The target is the lysozyme inhibitor LprI-like N-terminal domain-containing protein from Methylophaga, possibly just one domain of it. The site lies across helices and mixes hydrophobic patches with charged and polar side chains.

Target sequence: MKKIISFSLFVLFSPLAQAQSLCPMTNADAMQACLDGKLQSAIDEMVSDLTIIKQRHAENDALLKSLELSQQTWDAYRKTQCLNVYQTWQNNAQQQAVTASCAIELTRQRNQFLQDYYLK

The binder is a nanobody, and it starts as: EVQLVESGGGLVQPGGSLRLSCAASGFFDILYGAIGWVRRAPGKGEELVAYINVLRGKTWYADSVKGRFTISADISKNTAYLQMNSLRVEDTAVYYCARILITVGGDPKYYYWGQGTLVTVSS

Predicted starting complex, target first:
Amino acid sequence: MKKIISFSLFVLFSPLAQAQSLCPMTNADAMQACLDGKLQSAIDEMVSDLTIIKQRHAENDALLKSLELSQQTWDAYRKTQCLNVYQTWQNNAQQQAVTASCAIELTRQRNQFLQDYYLK
Amino acid sequence: EVQLVESGGGLVQPGGSLRLSCAASGFFDILYGAIGWVRRAPGKGEELVAYINVLRGKTWYADSVKGRFTISADISKNTAYLQMNSLRVEDTAVYYCARILITVGGDPKYYYWGQGTLVTVSS
């Protein structure tokens, strides 16, 4: 009679693993340069989407003012959240990757929201 | 939107000092990527002067300014600074703050530019 021993699989979430999914480099400098590029691309997409949304609603001044306020509020949230991540990961070898991943992830989530709710 | 606003230019004598500021606003966050200074002298092309990448803890200086200029940043003010000491007549230029992306190959690509601030070094 064979006894099957089942071990609980612990799923480890690693911010470095998330950064490596975006930028699968073995060299740390190359990974960080790639992550800088990924963040810039996410920002460019967000700016492009906002430009299109503003053009579609150019005659609705109240909506444009509210949209600008919501975008400024989101940017303040993104800046403070990722600054907190930067500071709490001080003296950790993963600080650079985790902090960049924070900004990339939040910006990509914002882009998805803008596309889903404003660009359909 | 992103805005970069330079200040601190002016007229100074050789051997003098100036401090340039670059205040960033909008989606720009000086923690990420590189921010730096490019100068354009009369009758000359663009020269990358210095940049800082705060998150990576890296600074870079052109040989023409090494030892005389110091770049720094204040994250809480979203502002970069260029301290220019021992100024020479050949440092006379319009200085532009720029968002700089250093590619994997090491080449700079320039995003977002300020309007420029004039530095004149003259007797």

Nothing here has been tested at the bench; structures and outcomes alike are model predictions. Numbering runs sequentially along each chain rather than following an antibody scheme. Each variant is built on the current lead and compared with it.

The first swap is Phe28Ile in CDR1, where the phenylalanine's backbone hydrogen-bonds to target Lys79. Computationally, this variant binds more favorably than the starting design, and it becomes the current lead. Ile28 only grazes Lys79, and binder Arg99 loses its hydrogen bond to target Gln40, so the contacts don't explain the gain.

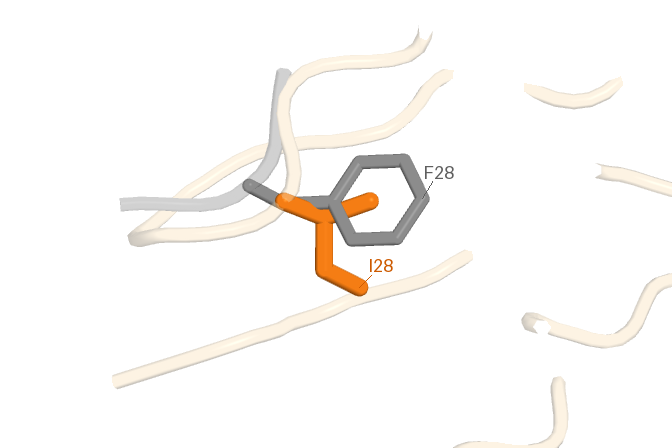
Phe28Ile, with the old side chain gray and the new one orange; target residues, blue in close-ups, are too distant to appear here. Each close-up shows one of several predicted models, with close polar atoms joined by dashes; only those that persist from model to model count as bonds in the text.

Tyr32Gly replaces a CDR1 ring that rests against target Leu39, Thr99 and Ala103. With it in place, predicted binding is far weaker than for the current lead. Glycine keeps only a faint contact with Leu39, which probably leaves this largely nonpolar patch uncovered.

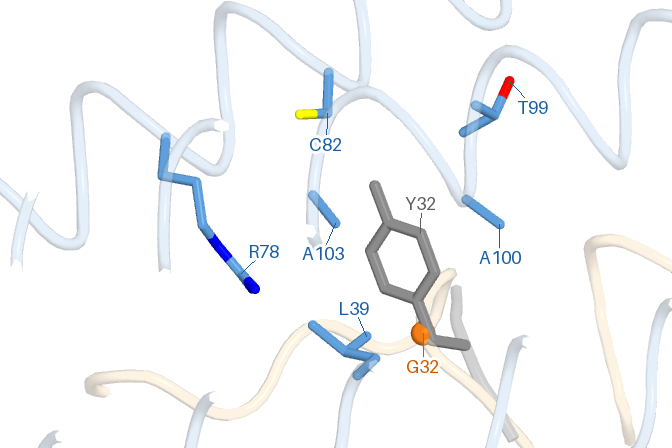
Tyr32Gly beside target Leu39, Thr99 and Ala103.

Asn53Arg changes a CDR2 residue that hydrogen-bonds to target Asp36. I'd call it neutral for predicted binding, and it isn't kept. The arginine reaches target Asp29 instead, making a salt bridge and a hydrogen bond to its backbone. One polar partner seems to have been traded for another of similar worth.

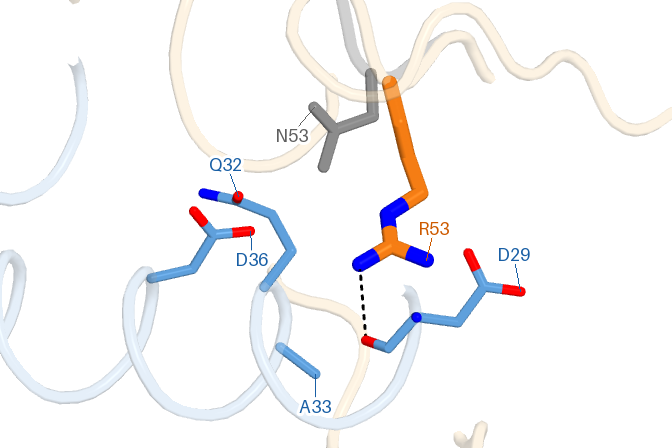
Asn53Arg with target Asp29, Gln32, Ala33 and Asp36.

Tyr32Phe takes just the hydroxyl off the ring lying on target Leu39, Thr99 and Ala103. In the model, this variant binds comparably to the current lead, so tyrosine stays. Phenylalanine covers the same residues, suggesting that the hydroxyl adds little in this setting.

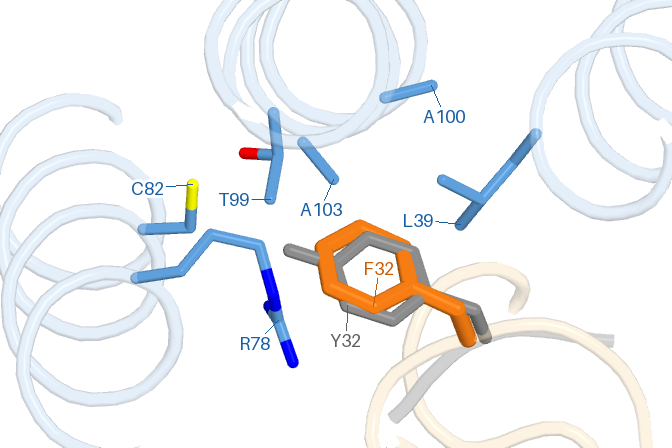
Tyr32Phe among target Leu39, Arg78, Thr99 and Ala103.

Tyr32Gln puts a flexible amide in place of that same ring. Expected binding is about the same as for the current lead, which stands. Glutamine misses target Ala103 but still meets Leu39 and Thr99, and it hydrogen-bonds to the Thr99 backbone. Apparently the patch can be covered without an aromatic ring.

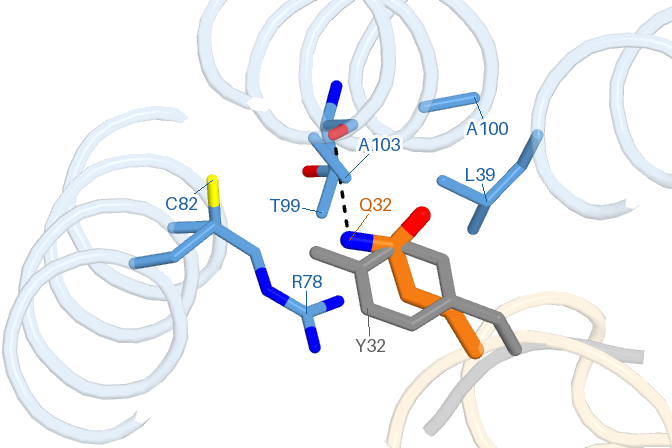
Tyr32Gln near target Leu39, Thr99 and Ala100.

Val104Trp enlarges a CDR3 residue that sits against target Ala33. I'd call the prediction a draw, and valine is retained. The tryptophan lies along target Asn27, Asp29 and Ala30 instead. That surface is fairly polar, so it may offer little reward for a large ring.

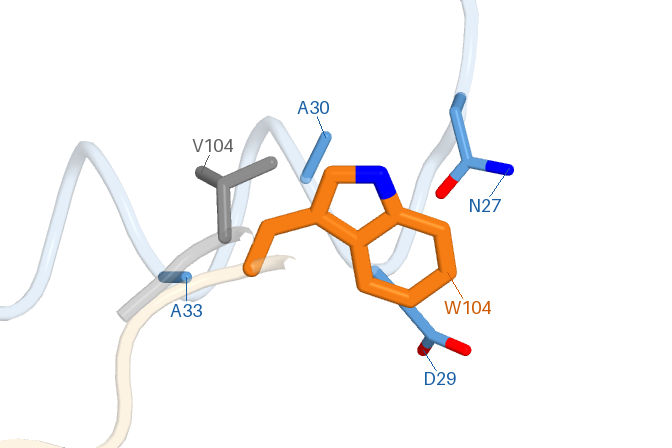
Val104Trp with target Asn27, Asp29, Ala30 and Ala33.

Leu31Tyr and Arg56Lys come together. In CDR1, Leu31 touches target Tyr86, while in CDR2, Arg56 forms a salt bridge with target Asp29 and lies against Gln32 and Gln96. Computationally, the pair binds far less favorably than the current lead. The model finds no reliable placement for this binder, so there are no new contacts to interpret, and neither swap can be singled out.

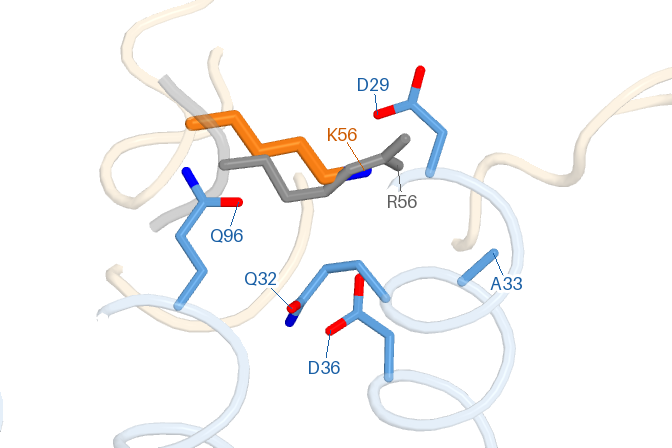
The Arg56Lys swap, with target Asp29, Gln32 and Gln96.

Tyr111Gly removes a CDR3 side chain that leans on target Gln40. With glycine there, predicted binding is weaker than for the current lead. The position no longer holds any lasting contact with the target. The lost packing is the likely cost, perhaps along with a floppier loop, and a new salt bridge from binder Arg56 to target Asp36 doesn't make up for it.

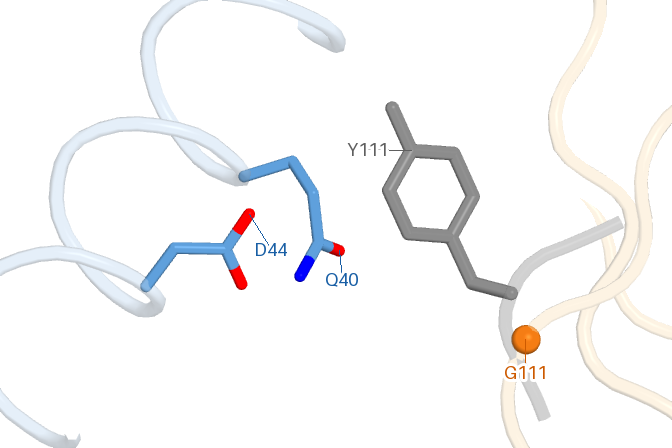
Tyr111Gly next to target Gln40 and Asp44.

Asn53Asp turns the amide that hydrogen-bonds to target Asp36 into an acid. I'd call it a loser for predicted binding. The new carboxylate sits close to that of Asp36, and binder Arg56 loses its salt bridge to target Asp29. Charge repulsion is a plausible cause, since both neutral asparagine and positive arginine are tolerated here.

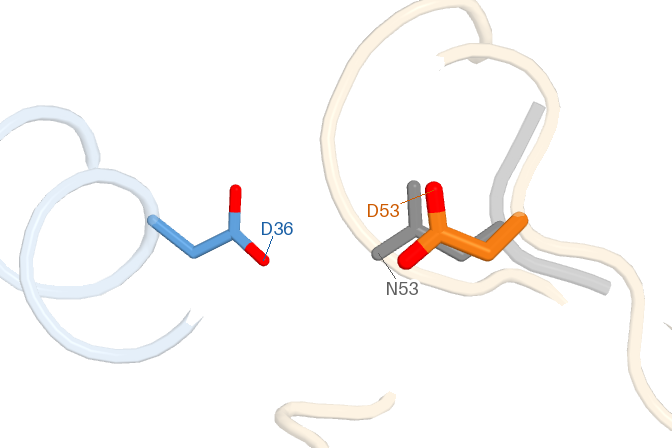
Asn53Asp beside target Asp36.

Tyr32Ile offers a branched aliphatic side chain where the ring meets target Leu39, Thr99 and Ala103. The computed binding is comparable to that of the current lead, and the swap is set aside. Isoleucine holds on to Leu39 and Thr99. So do phenylalanine and glutamine, but not glycine, which suggests that filling this space is the main requirement.

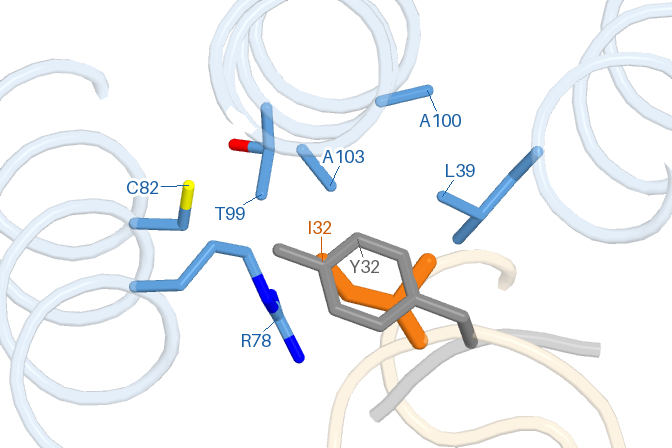
Tyr32Ile with target Leu39, Cys82, Thr99 and Ala103.

Gly33Leu adds a side chain at a CDR1 position that only brushes target Asp36. With it in place, predicted binding is stronger, and this variant becomes the current lead, carrying Phe28Ile along. Leu33 settles against target Leu39 and Ile43, probably burying hydrophobic surface that glycine can't reach.

Its neighbors adjust too. Binder Tyr32 leaves target Thr99 and hydrogen-bonds to target Arg78, binder Asp29 gains a salt bridge to target Lys79, and binder Leu31 picks up target Leu83. These changes may contribute, although binder Asn53 gives up its hydrogen bond to target Asp36.

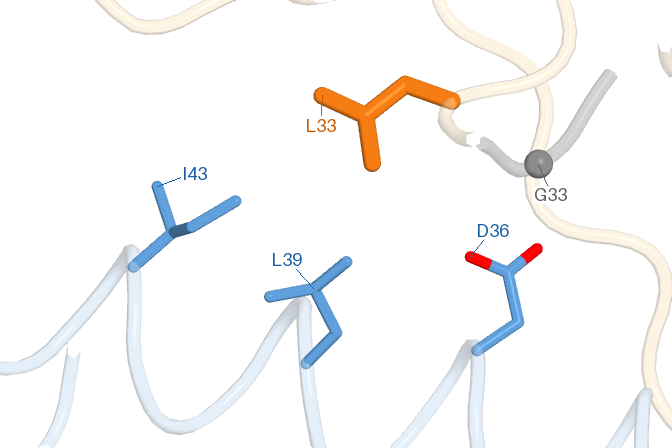
Gly33Leu with target Asp36, Leu39 and Ile43.

Phe27Ile changes the CDR1 ring that lies on target Ile43, Met46 and Val47. On the prediction I'd call it neutral, and phenylalanine stays. Isoleucine keeps Ile43 and Met46 and exchanges Val47 for target Trp74 and Arg78. This greasy patch seems to accept more than one nonpolar shape.

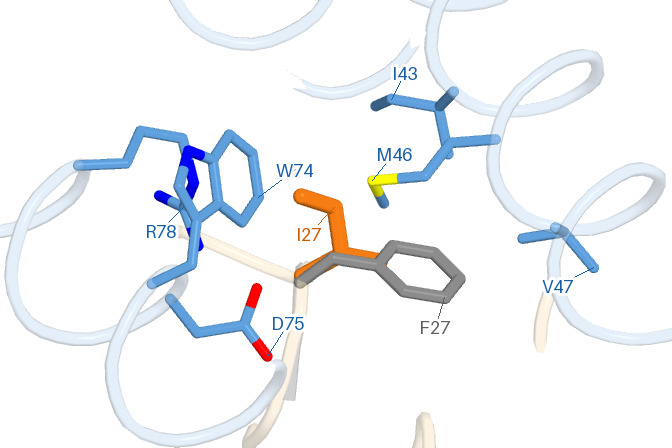
Phe27Ile among target Ile43, Met46, Val47, Trp74 and Arg78.

Phe27Tyr with Tyr32Phe adds a hydroxyl to one ring and removes it from another. Binder Phe27 covers target Ile43, Met46 and Val47, while binder Tyr32 now touches target Leu39 and Ala103 and hydrogen-bonds to Arg78. Computationally, the pair binds much less favorably than the current lead. Tyr27 trades Ile43 for target Gln71 and Asp75, and Phe32 adds target Cys82 and Thr99 but loses the hydrogen bond. Either swap could be costly, and this variant alone can't separate them.

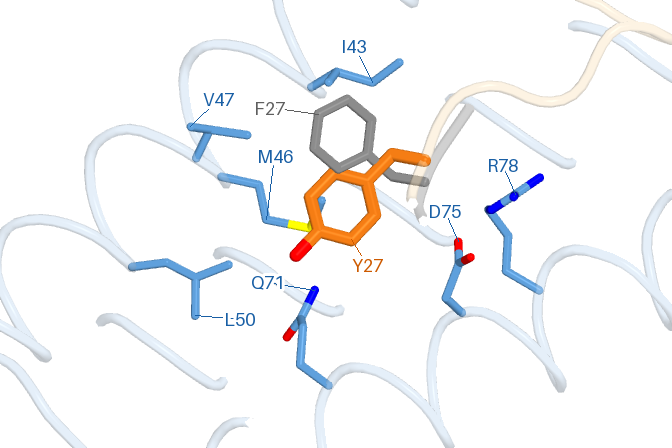
The Phe27Tyr half of the pair, with target Ile43, Met46, Gln71 and Asp75.

Phe27Tyr by itself changes only the ring on target Ile43, Met46 and Val47. Here modelled binding is weaker than for the current lead. Tyr27 again leaves Ile43 for target Gln71 and Asp75, and binder Asp29 again loses its salt bridge to target Lys79. The hydroxyl may draw the ring toward the polar rim of the patch. The drop is smaller than for the pair, hinting that the Tyr32 hydroxyl matters now that it has a partner.

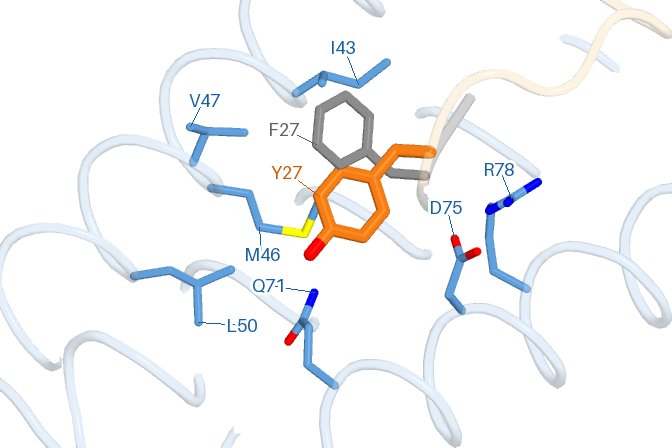
Phe27Tyr alone, with target Ile43, Val47, Gln71 and Asp75.

Arg56Pro replaces the CDR2 arginine that pairs with target Asp29 and rests on Gln32. I'd call it a heavy loser for predicted binding. Proline touches only target Gln96, and over in CDR1, Phe27, Leu31 and Tyr32 lose target Ile43, Tyr86 and Leu39, respectively. Such scattered losses suggest that proline's constrained backbone changes how the nanobody sits, beyond costing a salt bridge.

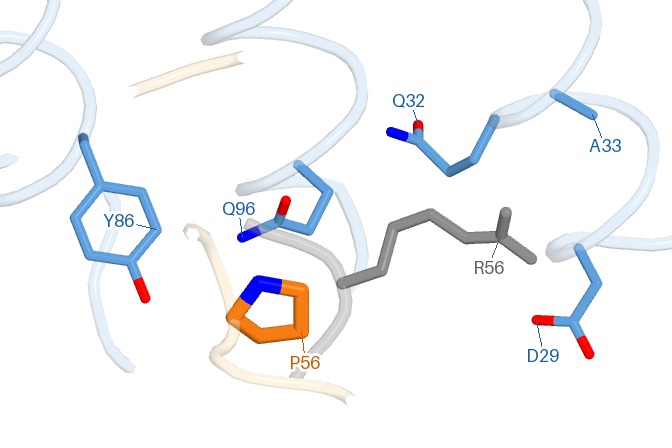
Arg56Pro with target Asp29, Gln32, Tyr86 and Gln96.

Phe27Arg is combined with Leu55Ile. The phenylalanine sits on target Ile43, Met46 and Val47, and the CDR2 leucine on target Tyr86, Gln96 and Thr99. In the model, this variant binds less favorably than the current lead. Arg27 abandons the hydrophobic patch for salt bridges with target Glu68 and Asp75, while Ile55 keeps the leucine's partners. I suspect the uncovered patch, though neither swap is tested alone.

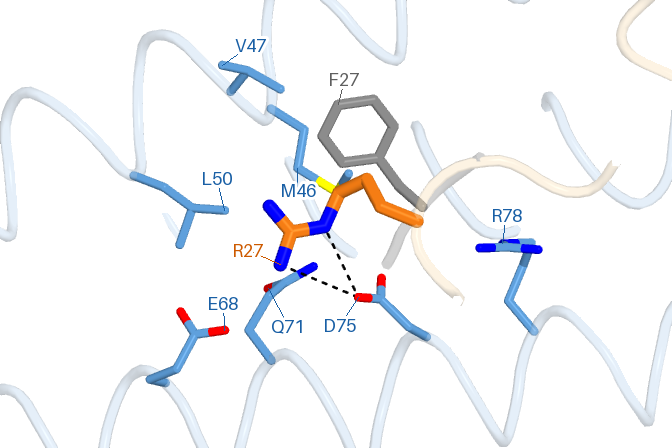
Phe27Arg with target Met46, Val47, Glu68 and Asp75.

Arg56Tyr is combined with Ile102Leu. The arginine bridges to target Asp29 and touches Gln32, while the CDR3 isoleucine just skims target Ala33. With both in place, predicted binding is stronger, and this variant becomes the current lead. Tyr56 lies against target Gln32 and Gln96, and Leu102 contacts target Asp36 and hydrogen-bonds to it through its own backbone.

Nearby, the backbone of binder Leu55 gains a hydrogen bond to target Gln96, and binder Lys58 gains one to target Gln32. Together these contacts plausibly outweigh the arginine's lost salt bridge, but the credit belongs to the pair.

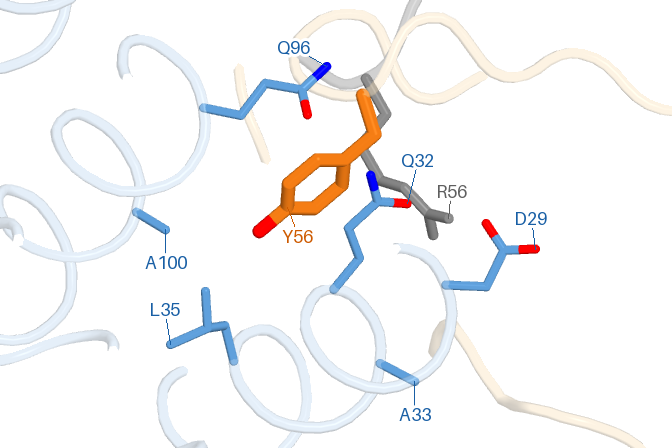
Arg56Tyr with target Asp29, Gln32, Leu35 and Gln96.

The best design overall carries Phe28Ile, Gly33Leu, Arg56Tyr and Ile102Leu. It is predicted to bind far better than the start, and its interface is modelled with confidence.

Final sequence: EVQLVESGGGLVQPGGSLRLSCAASGFIDILYLAIGWVRRAPGKGEELVAYINVLYGKTWYADSVKGRFTISADISKNTAYLQMNSLRVEDTAVYYCARILLTVGGDPKYYYWGQGTLVTVSS

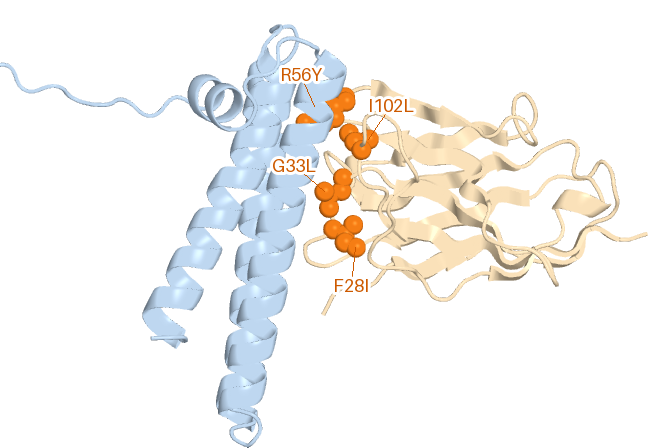
The whole final complex, with the target pale blue, the binder pale orange and the side chains that differ from the start as orange spheres.

So what does this target want? The predictions favor a CDR1 that covers its hydrophobic surface: phenylalanine or isoleucine at binder position 27 for target Ile43 and Met46, leucine at 33 for target Leu39 and Ile43, and a substantial side chain at 32. Once Leu33 is present, tyrosine looks preferable at 32, where it hydrogen-bonds to target Arg78. Isoleucine is favored over phenylalanine at 28, for unclear reasons. The best design also keeps binder Leu31 on target Leu83 and Tyr86, and binder Asp29 paired with target Arg78 and Lys79.

In the other loops, the predictions favor Tyr56 and Leu102 together, plus Tyr111 against target Gln40. Binder Leu55 rests on target Tyr86 and Gln96, while binder Lys58 and Arg99 supply positive charges for target Asp29 and Asp36, respectively.

The models disfavor glycine at binder positions 32 and 111, an acid at 53, proline at 56 and tyrosine at 27. Leu31Tyr with Arg56Lys, and Phe27Arg with Leu55Ile, also look worth avoiding, though the evidence covers them only as pairs.